A helical surface that mixes long, charged side chains with small or greasy ones poses an awkward chemical problem. A binder has to cover the nonpolar patches closely while leaving each nearby charge either a partner or access to water. This site on a phage transcriptional regulator of the RinA family was such a surface, and the binder was a nanobody.

The target sequence: MRSYNDYEKTVYGYLRNYHQFKGQLASLRIEIEGVEEQIRSIGDAKISKYGDAPIGGYDELSEVERAVVRRMKLEGRLPILRENYIRIQTLLRRIDNALQMMGDAHRTILCRKFIDGERWYQVAQATGYSERSCQYLAQEGIRTLAQMMFPEAGGGQRSLDFVFLGGCG

The starting nanobody: QVQLVESGGGLVQAGGSLRLSCAASGSTFSRYDMGWYRQAPGKQRDFLAVITSDGGTSYADSVKGRFTISRDNAKNTAYLQMNSLKVEDTAVYYCAASLESEPFKAYWGQGTQVTVSS

In silico complex, binder last:
């Protein structure tokens, strides 16, 4: 770990948090639909009120005003949630594409060890390499992945505060 | 279309445990990402936990270490094990399902009440 440069540490972190990133995408999909449903529900409630009783008094006006404020807050959240979803999805696709372009041995070792959390003996059994060889190939794989994702021409990319991703396949 | 039914809610004392179940029908359960959410009266619906179709999990900070999401694809069921319950955990708990191929679509259960007393 201390032998990795900043970009290698970043892609290592991406792999270690891979399932967490996919879970966050799933939760964003569900949350966005839930917010859209809550917005629709507030609109429907306002229509129902005109059918039952006239609007009057301070309490009824305050209820309508609170509903409008709540709807506006929800509508303000949607673009933020959608942008977060797209940002994570895009980063996931970049990692997935880079993994797919790697040689089979490197890809298998990175996915099994760092994404799926297998122990080195399990990785060795799956690949046919010794545990020591798997460790060397993993270091090579991390360097290759970092070079694919952060080419030297674009070496100023500093998205280290990103923590979202998915897709080993 | 997937249909979801939660069960296992009820009254429990603070410090206690409860296991919620979310039974799915009407579609291929194993392809769905499954999530648990809760809503207290007058509050927004809060994310709790999600388990992806390939088994990855993610949790809200407020429940890490106390709640565990799991799934059993053979039974078409997702679970939320809730330990060390607090009065603040009192809410209606919802399960939800989504497919990665259908962005911004989700299917919700009707909810199950969990009440935590001191």
């Amino acid at each position: 770990m201390r032998s990795y440069n900043d970009y290698e540490k970043t892609v290592y972190g991406y792999l270690r948090n891979y399932h967490q990133f996919k879970g966050q995408l799933a939760s964003l999909r569900i949350e966005i639909e839930g917010v859209e449903e809550q917005i629709r529900s507030i609109g429907d409630a306002k229509i129902s009120k005109y059918g039952d009783a006239p609007i009057g008094g301070y309490d009824e006006l305050s209820e309508v005003e609170r509903a409008v404020v709540r709807r506006m807050k929800l509508e303000g959240r949607l673009p933020i949630l959608r942008e977060n979803y797209i940002r994570i999805q895009t980063l996931l696709r970049r990692i997935d594409n880079a993994l797919q372009m790697m040689g089979d041995a490197h890809r298998t070792i990175l996915c099994r060890k760092f994404i799926d959390g297998e122990r080195w003996y399990q990785v060795a059994q799956a690949t046919g390499y010794s545990e020591r060889s798997c460790q060397y190939l993993a270091q090579e794989g991390i360097r290759t992945l970092a070079q694919m994702m952060f080419p030297e021409a674009g070496g100023g990319q500093r998205s280290l505060d990103f923590v979202f991703l998915g897709g080993c396949g | 279309q997937v249909q979801l039914v939660e069960s296992g809610g009820g009254l429990v004392q603070a410090g206690g445990s409860l296991r919620l179940s979310c039974a799915a029908s009407g579609s291929t359960f194993s392809r769905y990402d499954m999530g648990w959410y809760r809503q207290a009266p007058g509050k927004q619906r809060d994310f709790l936990a999600v388990i992806t179709s390939d088994g990855g999990t993610s949790y809200a900070d407020s429940v890490k270490g106390r709640f565990t999401i799991s799934r059993d694809n053979a039974k078409n069921t997702a679970y939320l094990q809730m330990n060390s319950l607090k009065v603040e955990d009192t809410a209606v708990y919802y399960c939800a399902a989504s497919l990665e191929s259908e962005p911004f679509k989700a299917y919700w259960g009707q909810g199950t009440q969990v009440t935590v007393s001191s």

All structures and outcomes here were computed from models of the interface, not measured. Residues are numbered sequentially along each chain, without an antibody numbering scheme.

In the starting model, the nanobody's Tyr37, Ala96, Ser98, Ala106 and Trp108 surrounded the target's Ile30. Its Asp33 and Asp54 formed salt bridges with the target's Arg29 and Lys22, respectively. Each variant was built on the working design, meaning the best one so far.

The first variant combined D33Y in CDR1 with S98D in CDR3, and predicted affinity decreased. The binder's Asp33 and Ser98 had both engaged the target's Arg29, through a salt bridge and a hydrogen bond. The variant had no reliable pose. An acid at position 98 apparently could not stand in for the one removed, although the effects of the two mutations could not be separated.

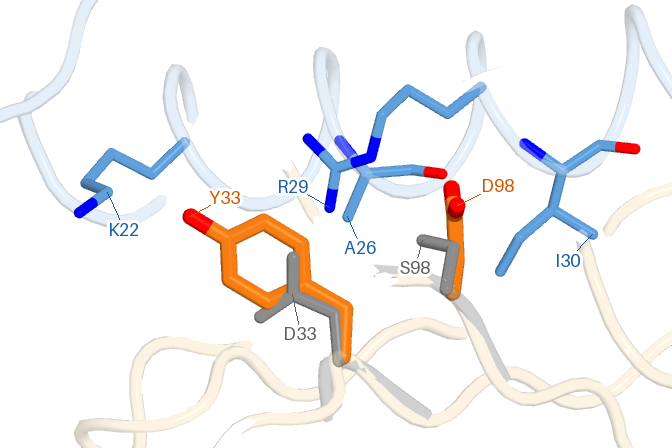
D33Y and S98D overlaid on the earlier pose, with old side chains in gray, new ones in orange, and target residues Lys22, Ala26, Arg29 and Ile30 in blue. In every panel, a dashed line is a polar contact in that particular model; only those that persist from model to model count as bonds in the text.

S98L alone was predicted to bind far more weakly. Besides its hydrogen bond, the serine had rested against the target's Ile30. Leucine might seem a good neighbor for isoleucine, but it is bulkier than serine and has no hydroxyl. Either difference could explain why the model no longer placed the nanobody with confidence.

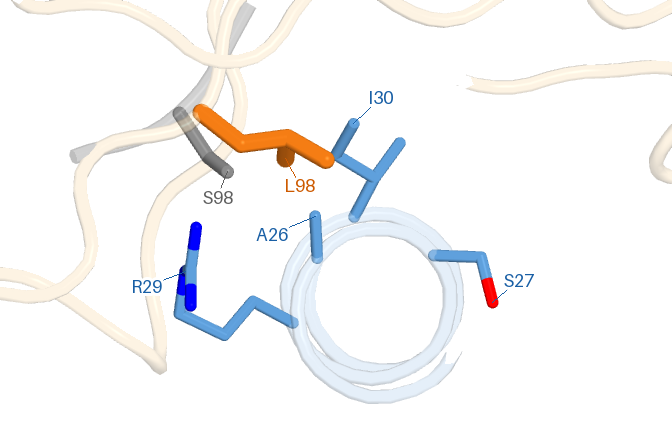
S98L overlaid on the earlier pose, beside target residues Ala26, Ser27, Arg29 and Ile30.

Pairing G35I in CDR1 with D54Y in CDR2 left predicted affinity about the same. The binder's Gly35 had grazed the target's Ile30, and its Asp54 had paired with Lys22. Now the nanobody sat in a different pose, with Ile35 just reaching the target's Val69 and Lys73, and Tyr54 its Ile80. The tie therefore said little about how either residue would fit the original arrangement, and neither was kept.

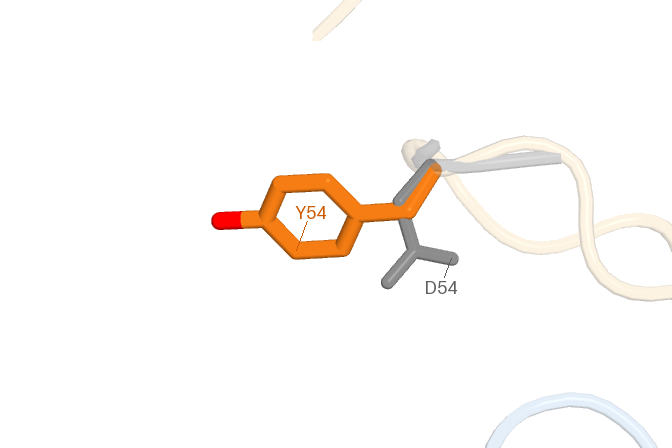
D54Y, with the old binder overlaid on the new pose.

D33G was expected to hurt binding. It removed the side chain that had lain against the target's Ala26 and balanced the charge of Arg29, and no dependable pose emerged. Glycine adds no bulk, so lost contacts or a looser loop were likelier causes than crowding.

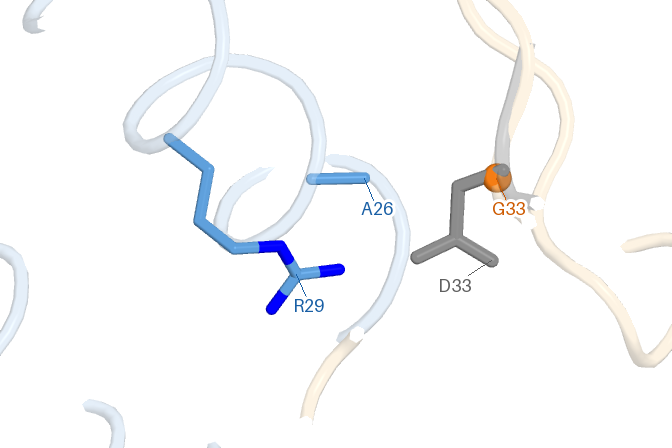
D33G with target residues Ala26 and Arg29.

With A106K in CDR3, predicted affinity decreased sharply. The alanine's methyl group had nestled against the target's Ile30 and Glu33. Lysine could in principle pair with that glutamate, but there was no trustworthy pose to show it doing so. A long, charged side chain probably fitted poorly in such close quarters.

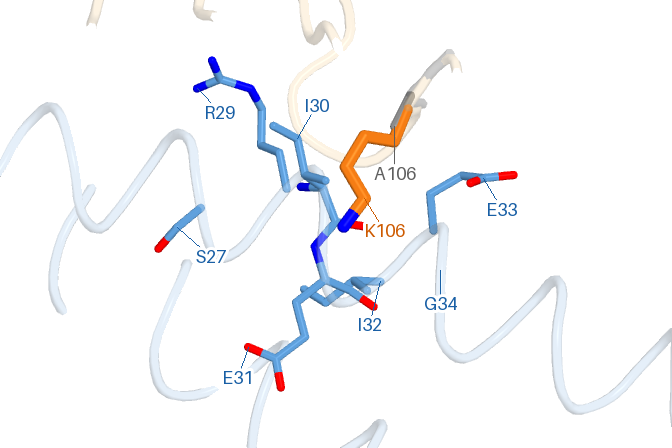
A106K overlaid on the earlier pose, with target residues including Ile30, Glu33 and Gly34.

A variant carrying G35S and the CDR2 mutation T57R was predicted to bind more weakly. The original residues had only brushed the target, at Ile30 and Gln20 respectively, and the new complex was too uncertain to interpret. The contacts did not explain the loss or show which mutation caused it.

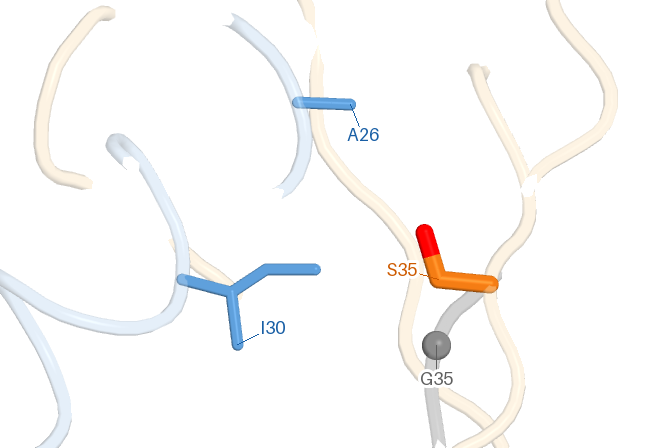
G35S with target residues Ala26 and Ile30.

S58V, in CDR2, increased predicted affinity. Serine had lain against the target's Gly23, and valine kept that contact while also reaching Gln20 and Gln24. A glycine leaves a shallow hollow on a helix, and valine's compact, branched side chain plausibly covered the hollow and its rim better. Val58 entered the working design.

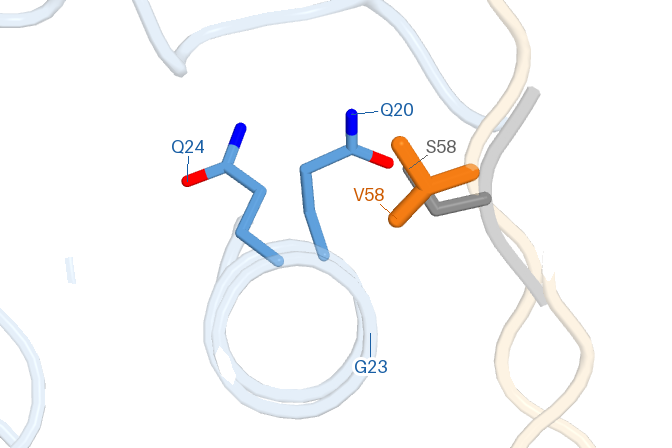
S58V with target residues Gln20, Gly23 and Gln24.

On that background, D33I was expected to hurt badly. Isoleucine offered a nonpolar surface to the target's Ala26 but could not replace the salt bridge to Arg29, and the nanobody's placement became uncertain. Like tyrosine and glycine before it, it lacked a negative charge, which suggested that the charge mattered here.

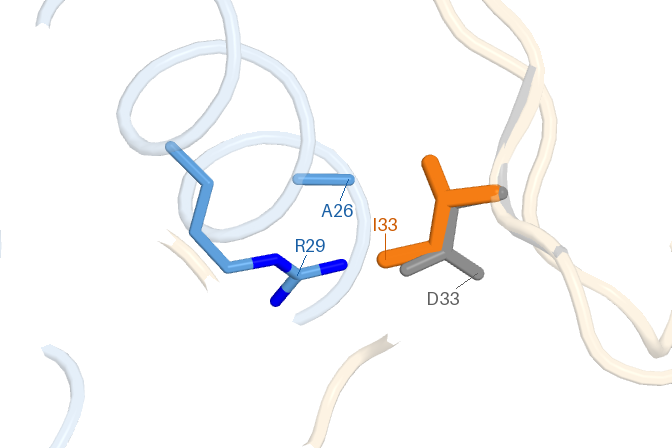
D33I overlaid on the earlier pose, near target residues Ala26 and Arg29.

The CDR3 mutation A96M brought a large decrease in predicted affinity. Alanine had sat directly against the target's Ile30, whereas methionine yielded no convincing pose. Both are nonpolar, so the likely problem was size: a longer side chain in a filled space would hold the surfaces apart.

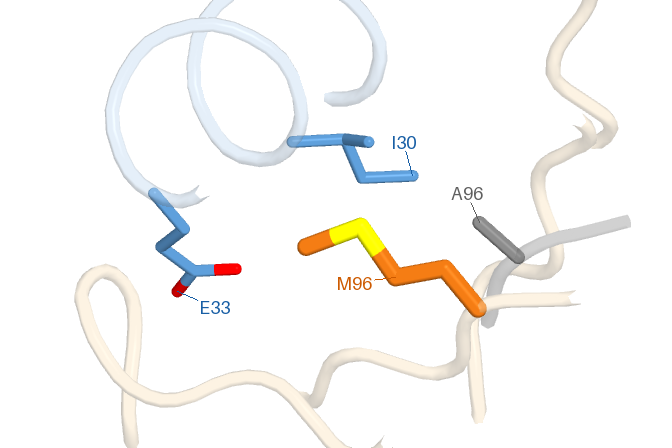
A96M with target residues Ile30 and Glu33.

With G56H in CDR2, the nanobody was predicted to bind more tightly. Glycine had scarcely reached the target's His19, but the new histidine leaned against it and formed a hydrogen bond. An imidazole ring offers both a flat face and polar nitrogens, and these gains seemingly outweighed the loss of packing between the binder's Thr52 and the target's Lys22. His56 joined Val58 in the working design.

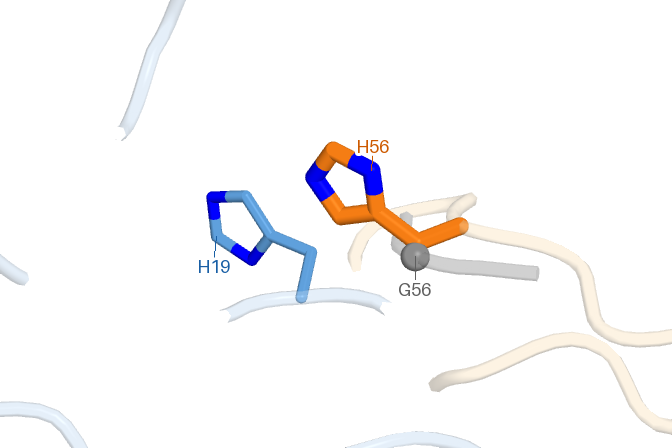
G56H with target residue His19.

L99P, in CDR3, made no appreciable difference to predicted affinity. By this stage Leu99 only skimmed the target's Arg29, and proline did the same. The binder's Phe104 regained the packing against the target's Ile32 and Tyr85 that it had shown at the start, but without a net benefit, and the variant was set aside.

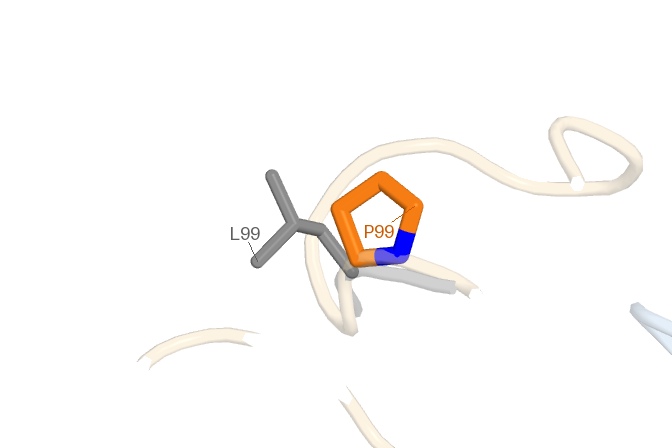
A close-up of L99P in the binder.

T52Q, in CDR2, decreased predicted affinity. Threonine had made only glancing contact with the target's Lys22 and Gly23. Glutamine pressed against both and hydrogen-bonded to the backbone of the target's His19, while the binder's Leu99 recovered a backbone hydrogen bond to Arg29. These apparent gains did not account for the outcome, and Thr52 stayed.

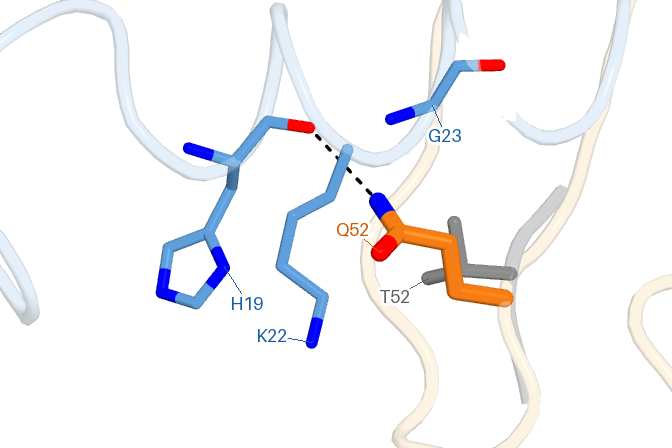
T52Q with target residues His19, Lys22 and Gly23.

L99P then returned alongside F104I, and the pair was expected to help. Where Phe104 had merely grazed the target's Glu33, Ile104 settled against its Arg29, Ile32 and Tyr85. The backbones of the binder's Pro99 and Ser98 gained hydrogen bonds to that arginine, and its Glu102 formed a salt bridge with the target's Arg93.

Since proline alone had been neutral, the gain appeared to require isoleucine, whether by itself or in cooperation with proline. Perhaps the smaller, branched side chain let CDR3 lie closer to the helices. Both mutations were carried forward.

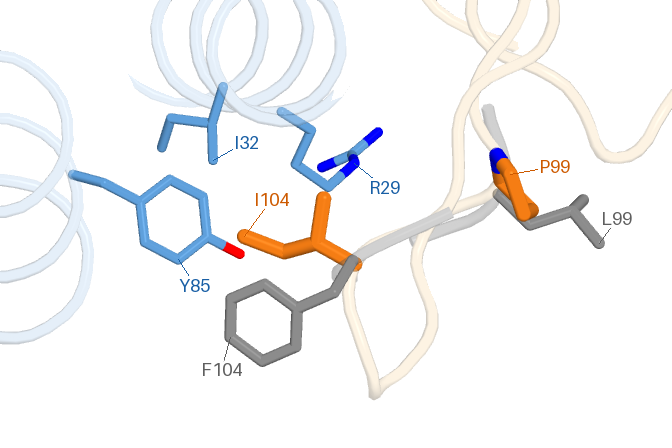
L99P and F104I with target residues Arg29, Ile32 and Tyr85.

G35F was predicted to bind much more weakly. Glycine had sat just within reach of the target's Ile30, and the variant could not be placed reliably. There was probably no room for an aromatic ring. A tight space would also fit the earlier loss with serine and the changed pose with isoleucine, though each had come with another mutation.

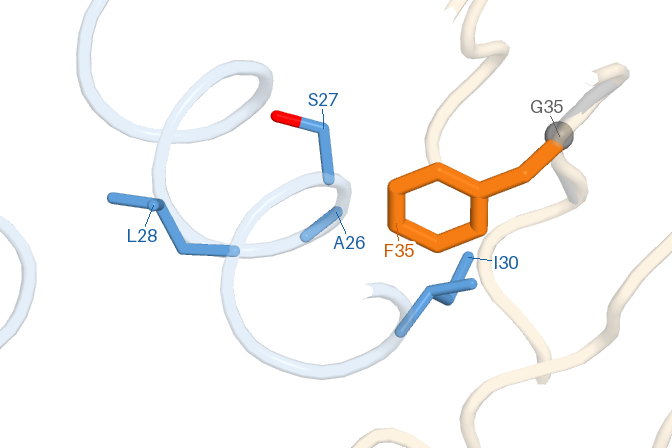
G35F overlaid on the earlier pose, with target residues Ala26, Ser27, Leu28 and Ile30.

Combining A96L and E100D in CDR3 decreased predicted affinity steeply. In the working design, Ala96 touched the target's Ile30 and Glu100 formed a salt bridge with its Lys22, but the variant gave no credible pose. Leucine may have crowded the interface, as suspected for methionine, and the shorter aspartate may have fallen short of the lysine. Neither could be blamed alone.

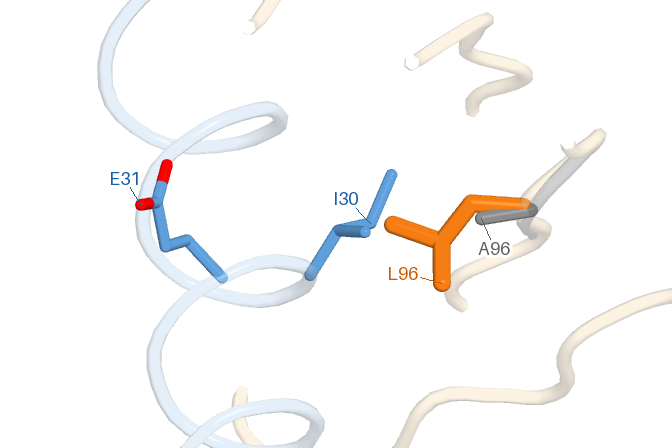
A96L overlaid on the earlier pose, with target residues Ile30 and Glu31.

The best design overall carried G56H, S58V, L99P and F104I. Its interface was modelled with confidence, and it was predicted to bind far more tightly than the starting nanobody.

Its sequence: QVQLVESGGGLVQAGGSLRLSCAASGSTFSRYDMGWYRQAPGKQRDFLAVITSDGHTVYADSVKGRFTISRDNAKNTAYLQMNSLKVEDTAVYYCAASPESEPIKAYWGQGTQVTVSS

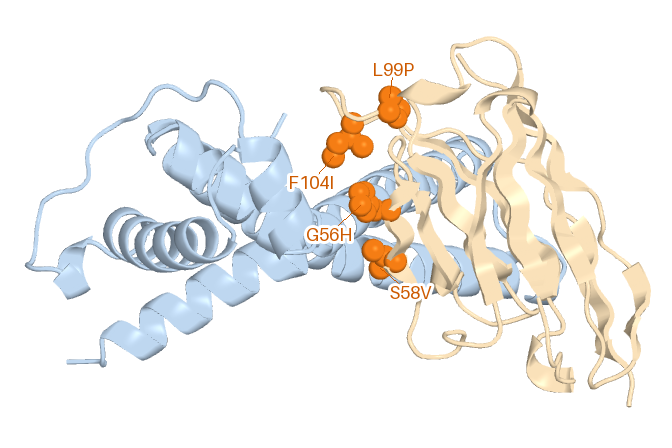
The whole final complex, with the target in pale blue, the binder in pale orange and the side chains changed from the start as orange spheres.

The predictions favored a binder that fitted closely around the target's Ile30 and gave its Arg29 polar partners. Around the isoleucine, that meant small binder residues at Gly35, Ala96 and Ala106, flanked by the framework aromatics Tyr37 and Trp108, which were never varied. For the arginine, it meant an acid at Asp33, a small hydroxyl side chain at Ser98 and hydrogen bonds from the CDR3 backbone.

The predicted gains lay around that center: a compact nonpolar Val58 over the target's Gly23, a polar ring at His56 against its His19, and a branched Ile104, accompanied by Pro99, against its Ile32 and Tyr85. The binder's Glu100 and Glu102 supplied opposite charges for the target's Lys22 and Arg93. The changes to avoid, according to the models, were removing the acid at binder position 33, lengthening Thr52 to glutamine, and putting bulky side chains next to the target's Ile30, even hydrophobic ones.